# Shaping a nanobody against a response regulator receiver

A proline, its side chain looped back onto its own backbone, sits amid greasy and polar neighbours on our target, a response regulator receiver from Alphaproteobacteria. What does such a surface ask of a nanobody?

Target sequence: MPKKVMIVEDNELNMKLFRDLVEVSGYETVLTRSGLNVLELAREHKPNLILMDIQLPEISGLDITKQLKADRSLCSIPVIAVTAFAMKGDEEQMRQGGCEDYMSKPISITHFTSIIKRFLE

Starting nanobody: QVQLVESGGGLVQAGGSLRLSCAASGRTLFLKTMGWFRQAPGKEREIVGAISLGDGETYYADSVRGRVTISRDYAQNTVYLQMNSLKPEDTAVYYCAANNFGDLYWMRREGMIRYWGQGTQVTVSS

Co-folded model of the target and the binder:
């Protein structure tokens, strides 16, 4: 089975971009525009990587990540933060929240591809 | 999906006090932090202080430390800014802000603020 990448992103244009890049790279996708069902979807689909938009409308992507890392069955799934802001202190806050790495918007295709391959291959 | 409404602004003499309030309505269940920013004429908007809606932890900017207190009404998702010993330098538009991040660090990152109020004018006369 191809590796699976879950994409948590509420913006439709960003979601399309991320999905296209993941699928062109040869991986399957699990998509959600809401943070509220991430744990349920992760249990059901068992993704190998989660791309997590930090700014979601209801529950923050950092709080979701903390929930994932507190769950024994899900804590091994690497989480990559996707954020519009990547100031020096922001990276440390994301790492303390459980994120394995981050990507800043606007997304570089080369950088995006490099990061997802590092965690999947 | 969250509206923030400020009230309590106005004209006050130097040395006086003023209490601002901010009522949050709408889909407020996920709000974790709230706070206050201000923007003086010709200046960048700056944080005044913030409070965690979970445990009540507070942060205050150095420029107002000791002169302001942020408190909340647990029943109403309302946050207050009590300002004392006001100076003409405190003249600004004061904005309520709210976020769904629990750590107050993110309230100090203006670009990460999820919800803003319309602002209320505070004018301190000399």
């Amino acid at each position: 089975m191809p590796k699976k990448v879950m994409i948590v992103e509420d913006n439709e244009l960003n979601m399309k971009l991320f999905r296209d890049l993941v699928e062109v790279s040869g991986y399957e996708t699990v998509l959600t525009r809401s943070g509220l069902n991430v744990l349920e979807l992760a249990r059901e689909h068992k993704p190998n990587l989660i791309l997590m938009d930090i700014q979601l409308p209801e529950i923050s992507g950092l709080d979701i990540t903390k929930q994932l890392k507190a769950d024994r069955s899900l804590c091994s799934i690497p989480v990559i933060a996707v954020t519009a802001f990547a100031m020096k202190g922001d990276e440390e806050q994301m790492r303390q929240g459980g994120c394995e790495d981050y990507m800043s918007k606007p997304i570089s295709i080369t950088h995006f591809t490099s990061i997802i391959k590092r965690f999947l291959e | 999906q969250v509206q923030l409404v400020e009230s309590g602004g106005g004209l006050v003499q130097a040395g006086g006090s003023l209490r601002l309030s901010c009522a949050a309505s709408g889909r407020t269940l996920f709000l974790k932090t709230m706070g206050w920013f201000r923007q003086a004429p010709g200046k960048e908007r700056e944080i005044v202080g913030a409070i965690s809606l979970g445990d009540g932890e507070t942060y205050y900017a150095d420029s107002v430390r000791g002169r302001v207190t942020i408190s909340r009404d647990y029943a109403q998702n309302t946050v207050y800014l009590q300002m004392n010993s006001l100076k003409p330098e405190d003249t600004a538009v004061y904005y309520c802000a709210a976020n769904n991040f629990g750590d107050l660090y993110w309230m100090r990152r203006e670009g990460m603020i999820r919800y803003w109020g319309q602002g209320t004018q505070v004018t301190v006369s000399s």

Every structure and binding outcome here is a computed prediction, never an assay measurement. Numbering runs sequentially along each chain, not by an antibody scheme. Each mutant is made from the current lead, the best nanobody so far.

## 1. N100Y and G111T

Problem: The starting nanobody has no reliably modelled position on the target. Will N100Y and G111T, both in CDR3, let it engage more strongly?

Solution: No, less strongly, by prediction. The mutant cannot be placed reliably either, so no contact explains the loss.

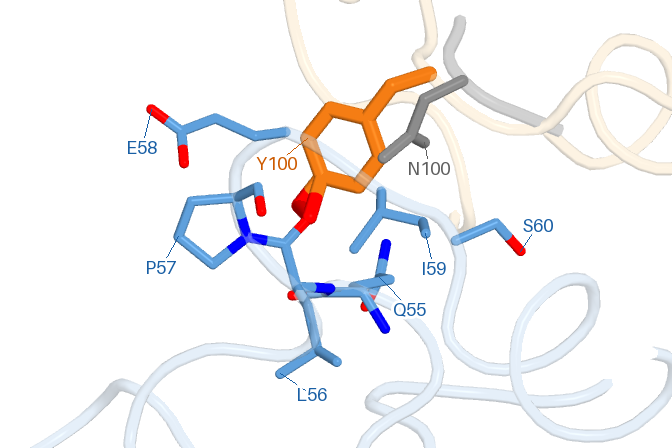
N100Y beside target Q55 to S60, with the old side chain gray, the new one orange and target residues blue. Each close-up shows one of several predicted models, with close polar atoms joined by dashes; the text counts only contacts that most of the models share.

## 2. Y115F

Problem: Y115F removes a hydroxyl from a CDR3 residue with no established contacts. Is this mutant a stronger or weaker binder than the current lead?

Solution: Neither; it is predicted to be about on par. Its placement remains uncertain, and we keep the starting design.

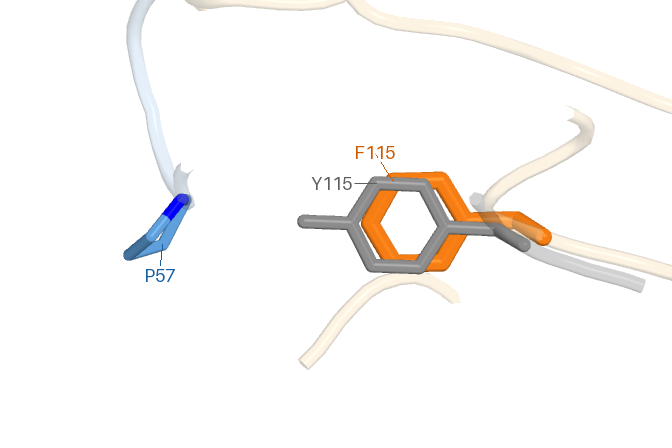
Y115F beside target P57.

## 3. F30I

Problem: F30I swaps a CDR1 ring, its partners unknown, for a branched side chain. Should we expect to keep, gain or lose binding?

Solution: We expect to lose binding. Without a dependable complex, we cannot say why.

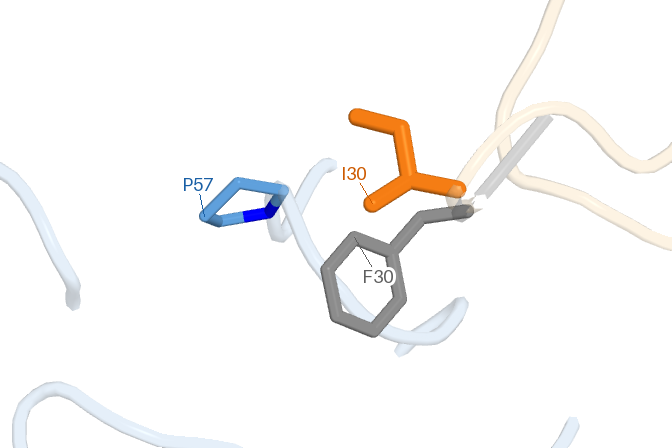
F30I near target P57, with the old binder laid onto the new pose.

## 4. G102S

Problem: G102 in CDR3 has no side chain and no known partner. In what direction, if any, would G102S move binding?

Solution: Sharply upward in the prediction, and this mutant becomes the current lead. The nanobody now takes a definite position, with S102 hydrogen-bonding to target D63 through both backbone and side chain. A small hydroxyl suits a carboxylate, and replacing glycine may also steady the loop.

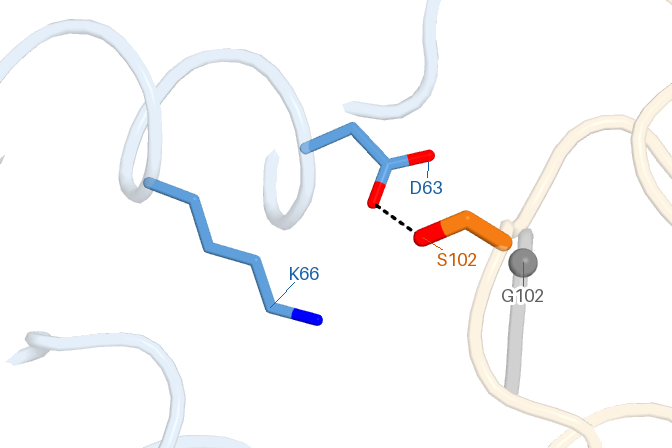
G102S beside target D63 and K66.

## 5. F101Y and S102N

Problem: F101 rests against target I54, Q55, S60 and L62, while S102 bonds to target D63. Will F101Y with S102N strengthen the grip?

Solution: No, predicted binding is far weaker, and the placement becomes unreliable. Tyrosine may push a hydroxyl into a partly greasy patch, or asparagine may fit the aspartate poorly; the pair leaves this open.

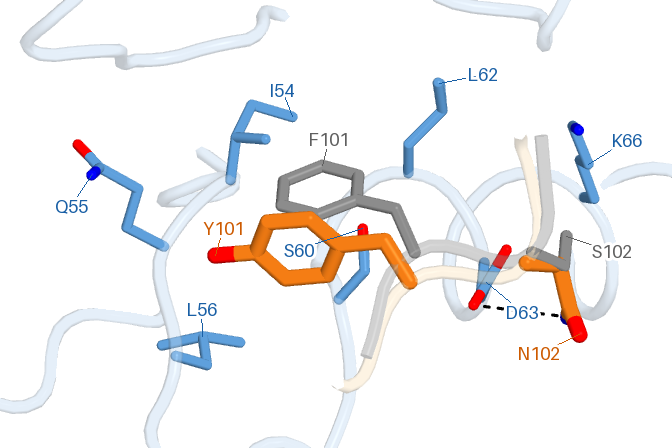
F101Y and S102N among target residues including I54, L62 and D63.

## 6. D103T and G111V

Problem: In CDR3, D103 only grazes target K66 and Q93, and G111 brushes target Q55. Do D103T and G111V make a stronger or weaker binder?

Solution: Weaker, as modelled. The same faint contacts persist, so they do not explain it. Losing a negative charge near the target's lysine could matter, as could losing glycine's flexibility.

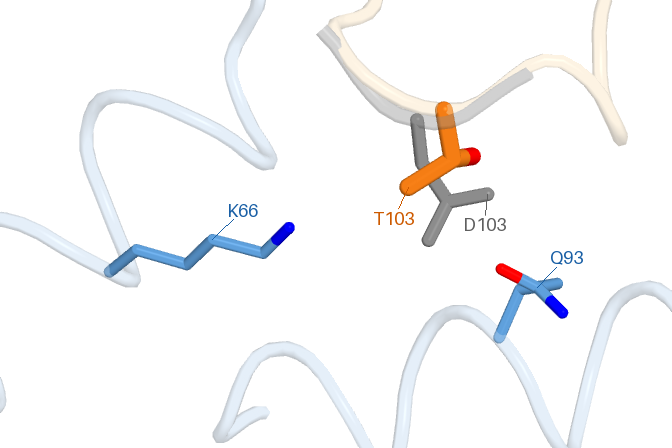
D103T beside target K66 and Q93.

## 7. F101N and M112R

Problem: F101 and M112 of CDR3 both lie against target I54 and Q55, with F101 also reaching target S60 and L62. Is a mutant with F101N and M112R expected to keep, gain or lose binding?

Solution: It is expected to lose a great deal, and no trustworthy complex remains. Both mutations put polar groups where hydrophobic ones cover the target's isoleucine, so either could be responsible.

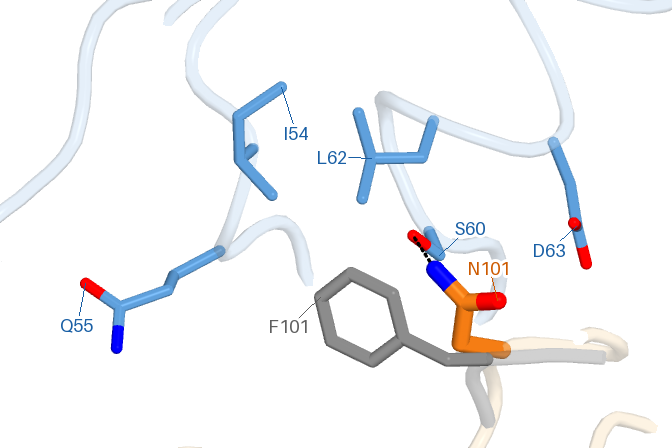
F101N beside target I54, Q55, S60, L62 and D63.

## 8. N100L

Problem: N100 hydrogen-bonds to the backbone of target L56, P57 and E58 and leans on target S60. Which way, if any, would N100L move binding?

Solution: Steeply downward, by prediction, leaving no settled placement. Leucine is close to asparagine in size, but its side chain cannot hydrogen-bond, which suggests that the amide anchors this target loop.

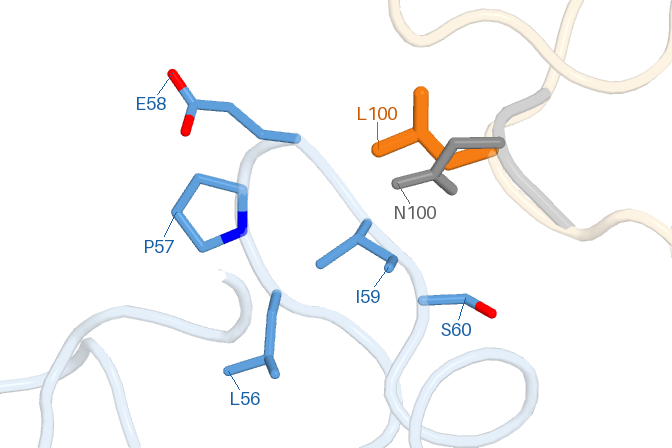
N100L beside target L56 to S60.

## 9. K32P and M112F

Problem: K32 in CDR1 scarcely reaches target D63, and M112 sits against target I54 and Q55. Will K32P and M112F let the binder engage more strongly?

Solution: Yes, more strongly in the model, and both join the current lead. P32 has no lasting target contact, F112 presses on target Q55, and N100 gains a backbone-to-backbone hydrogen bond with target S60. The stiffer residues may help seat the loops, though neither can take sole credit.

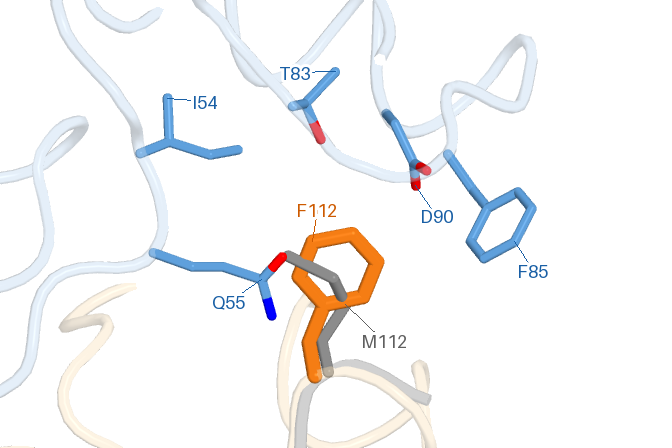
M112F beside target I54, Q55, T83, F85 and D90.

## 10. F101W

Problem: F101 now nestles against target I54, S60 and L62. Is the F101W mutant stronger or weaker than the current lead?

Solution: Far weaker, as computed, with no dependable placement. Tryptophan is still aromatic but probably too bulky. Together with the tyrosine and asparagine mutants, this suggests a snug, nonpolar fit for phenylalanine.

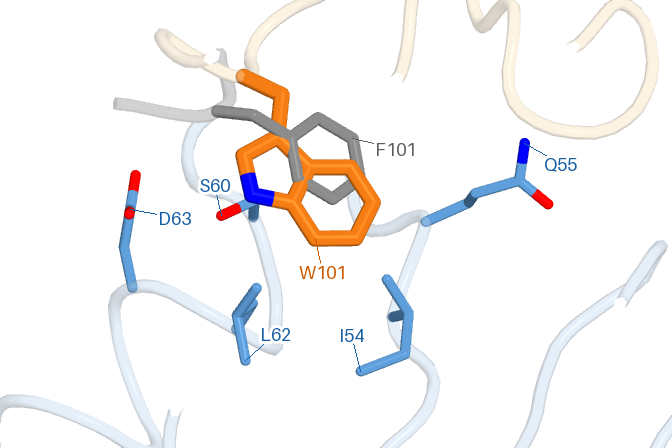
F101W beside target I54, Q55, S60, L62 and D63.

## 11. F30Y and G54K

Problem: F30 lies against target L36, E58 and I59, while G54 in CDR2 has no stable partner. With F30Y and G54K, should we keep, gain or lose binding?

Solution: We expect to keep it, and the current lead stands. Y30 meets the same residues, K54 finds no steady contact, and F112 adds packing on target I54. The extra hydroxyl seems tolerated.

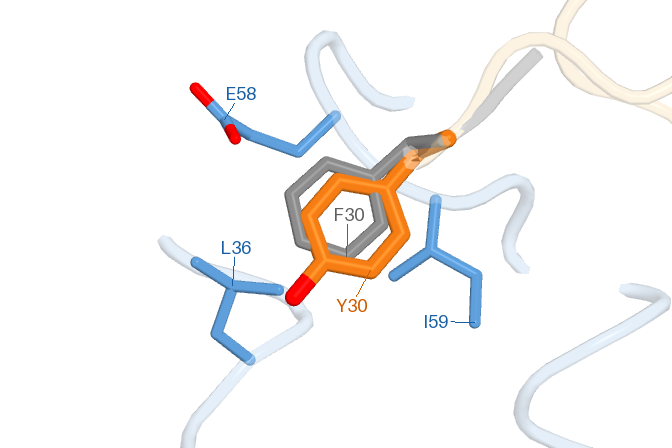
F30Y beside target L36, E58 and I59.

## 12. S52N

Problem: S52 in CDR2 makes no consistent target contact. In what direction, if any, would S52N move binding?

Solution: Predicted binding stays about put, and the mutation is not kept. N52 also lacks a steady partner, so this position probably lies outside the interface.

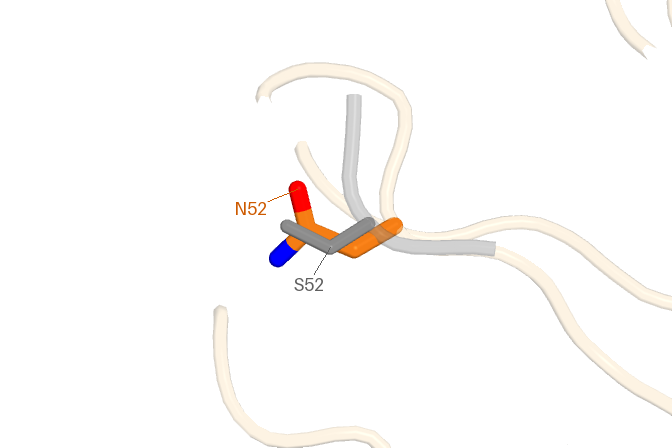
S52N, with no target residue close enough to draw.

## 13. F112G

Problem: F112 presses on target Q55. Will F112G let the binder engage more strongly?

Solution: No, less strongly, by prediction. G112 merely skims target F85, which the binder's W106 now packs against. That apparently fails to make up for the missing ring or a looser loop.

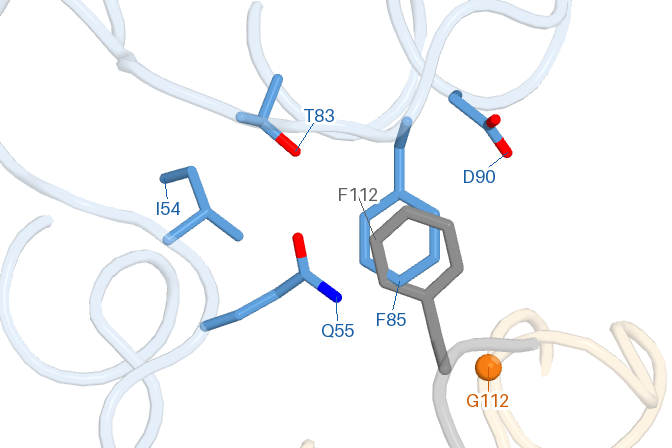
F112G beside target I54, Q55, T83, F85 and D90.

## 14. F30I and Y105Q

Problem: F30 covers target L36, E58 and I59. Y105 in CDR3 lies along target G89, D90 and Q93, hydrogen-bonding to that aspartate's backbone and side chain. Do F30I and Y105Q make a stronger or weaker binder?

Solution: Much weaker in the model, which can no longer place it reliably. Two aromatic contacts go at once, so we cannot apportion the loss.

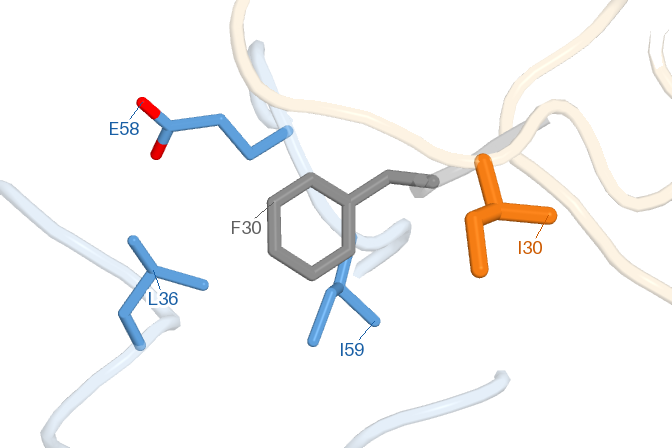
F30I beside target L36, E58 and I59, with the mutant laid onto the earlier design's pose.

## 15. Y105M

Problem: Y105M alone replaces the tyrosine that meets target G89, D90 and Q93. Do we expect to keep, gain or lose binding?

Solution: We expect a heavy loss, and the placement is again uncertain. Methionine, like glutamine, lacks a flat ring tipped with a hydroxyl, which is probably what this target helix favors.

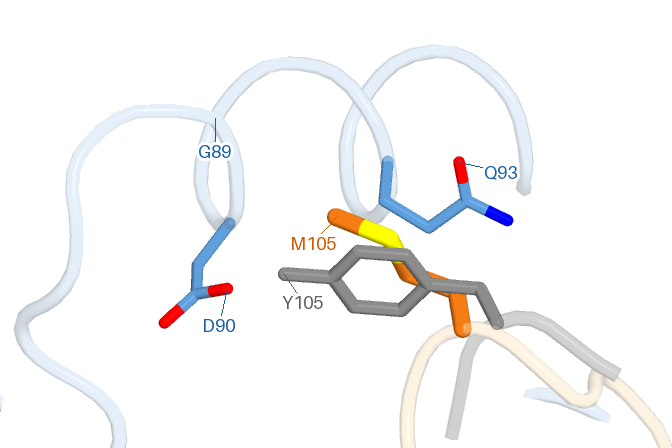
Y105M beside target G89, D90 and Q93.

## 16. F30Y and Y115V

Problem: F30 rests on target L36, E58 and I59, and Y115 just brushes target P57. Which way, if any, would F30Y with Y115V move binding?

Solution: Upward, by prediction, and both join the current lead. Y30 packs against target I59 and D63 and hydrogen-bonds to the latter, while V115 has no steady contact. N100 loses its bond to target E58 but gains packing on target I59, the G111 backbone bonds to target Q55, and F112 reaches target I54.

Since F30Y with G54K brings neither a gain nor the bond to target D63, tyrosine alone may not suffice. The smaller V115 perhaps lets the interface resettle, but no mutant isolates this.

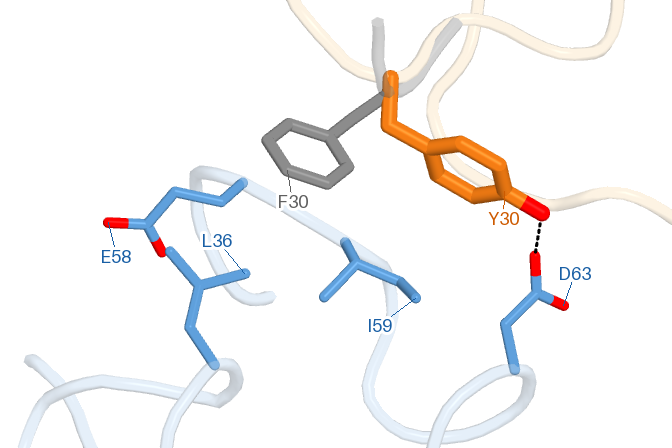
F30Y beside target L36, E58, I59 and D63.

## What this target wants

The best design carries F30Y, K32P, G102S, M112F and Y115V. It has a confidently modelled interface and is predicted to bind far better than the start.

Final nanobody: QVQLVESGGGLVQAGGSLRLSCAASGRTLYLPTMGWFRQAPGKEREIVGAISLGDGETYYADSVRGRVTISRDYAQNTVYLQMNSLKPEDTAVYYCAANNFSDLYWMRREGFIRVWGQGTQVTVSS

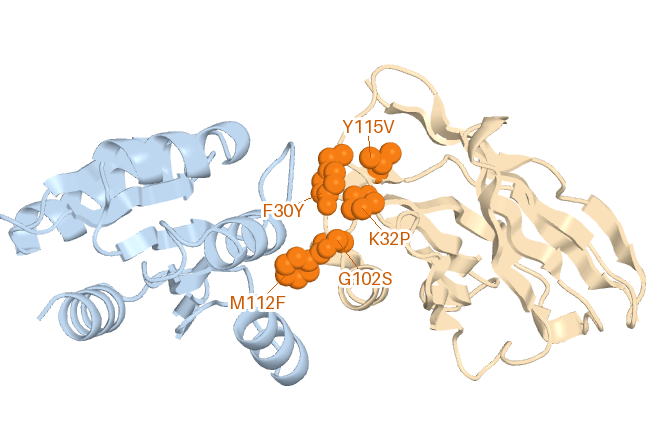
The final complex, with the target pale blue, the binder pale orange and side chains that differ from the start as orange spheres.

The predictions favor an interface carried by CDR3. They call for an asparagine amide at 100 to bond with the target's backbone around P57, phenylalanine at 101 against target I54 and L62, a small hydroxyl at 102 for target D63, and tyrosine at 105 for target D90. A sizeable hydrophobic residue at 112 and an aromatic ring at CDR1 position 30 appear to support this core.

Three unmutated binder residues also make contacts, though their importance is untested. W106 packs against target I54, L62, D90 and Q93, R109 forms a salt bridge with target D90, and R114 bonds to the backbone of target P57.

The CDR2 mutations tried show no evident benefit, and glycine seems safest at 111, although its replacements come only in pairs. Above all, the predictions advise against making 100 greasy, making 101 larger or more polar, or giving up the rings at 30 and 105.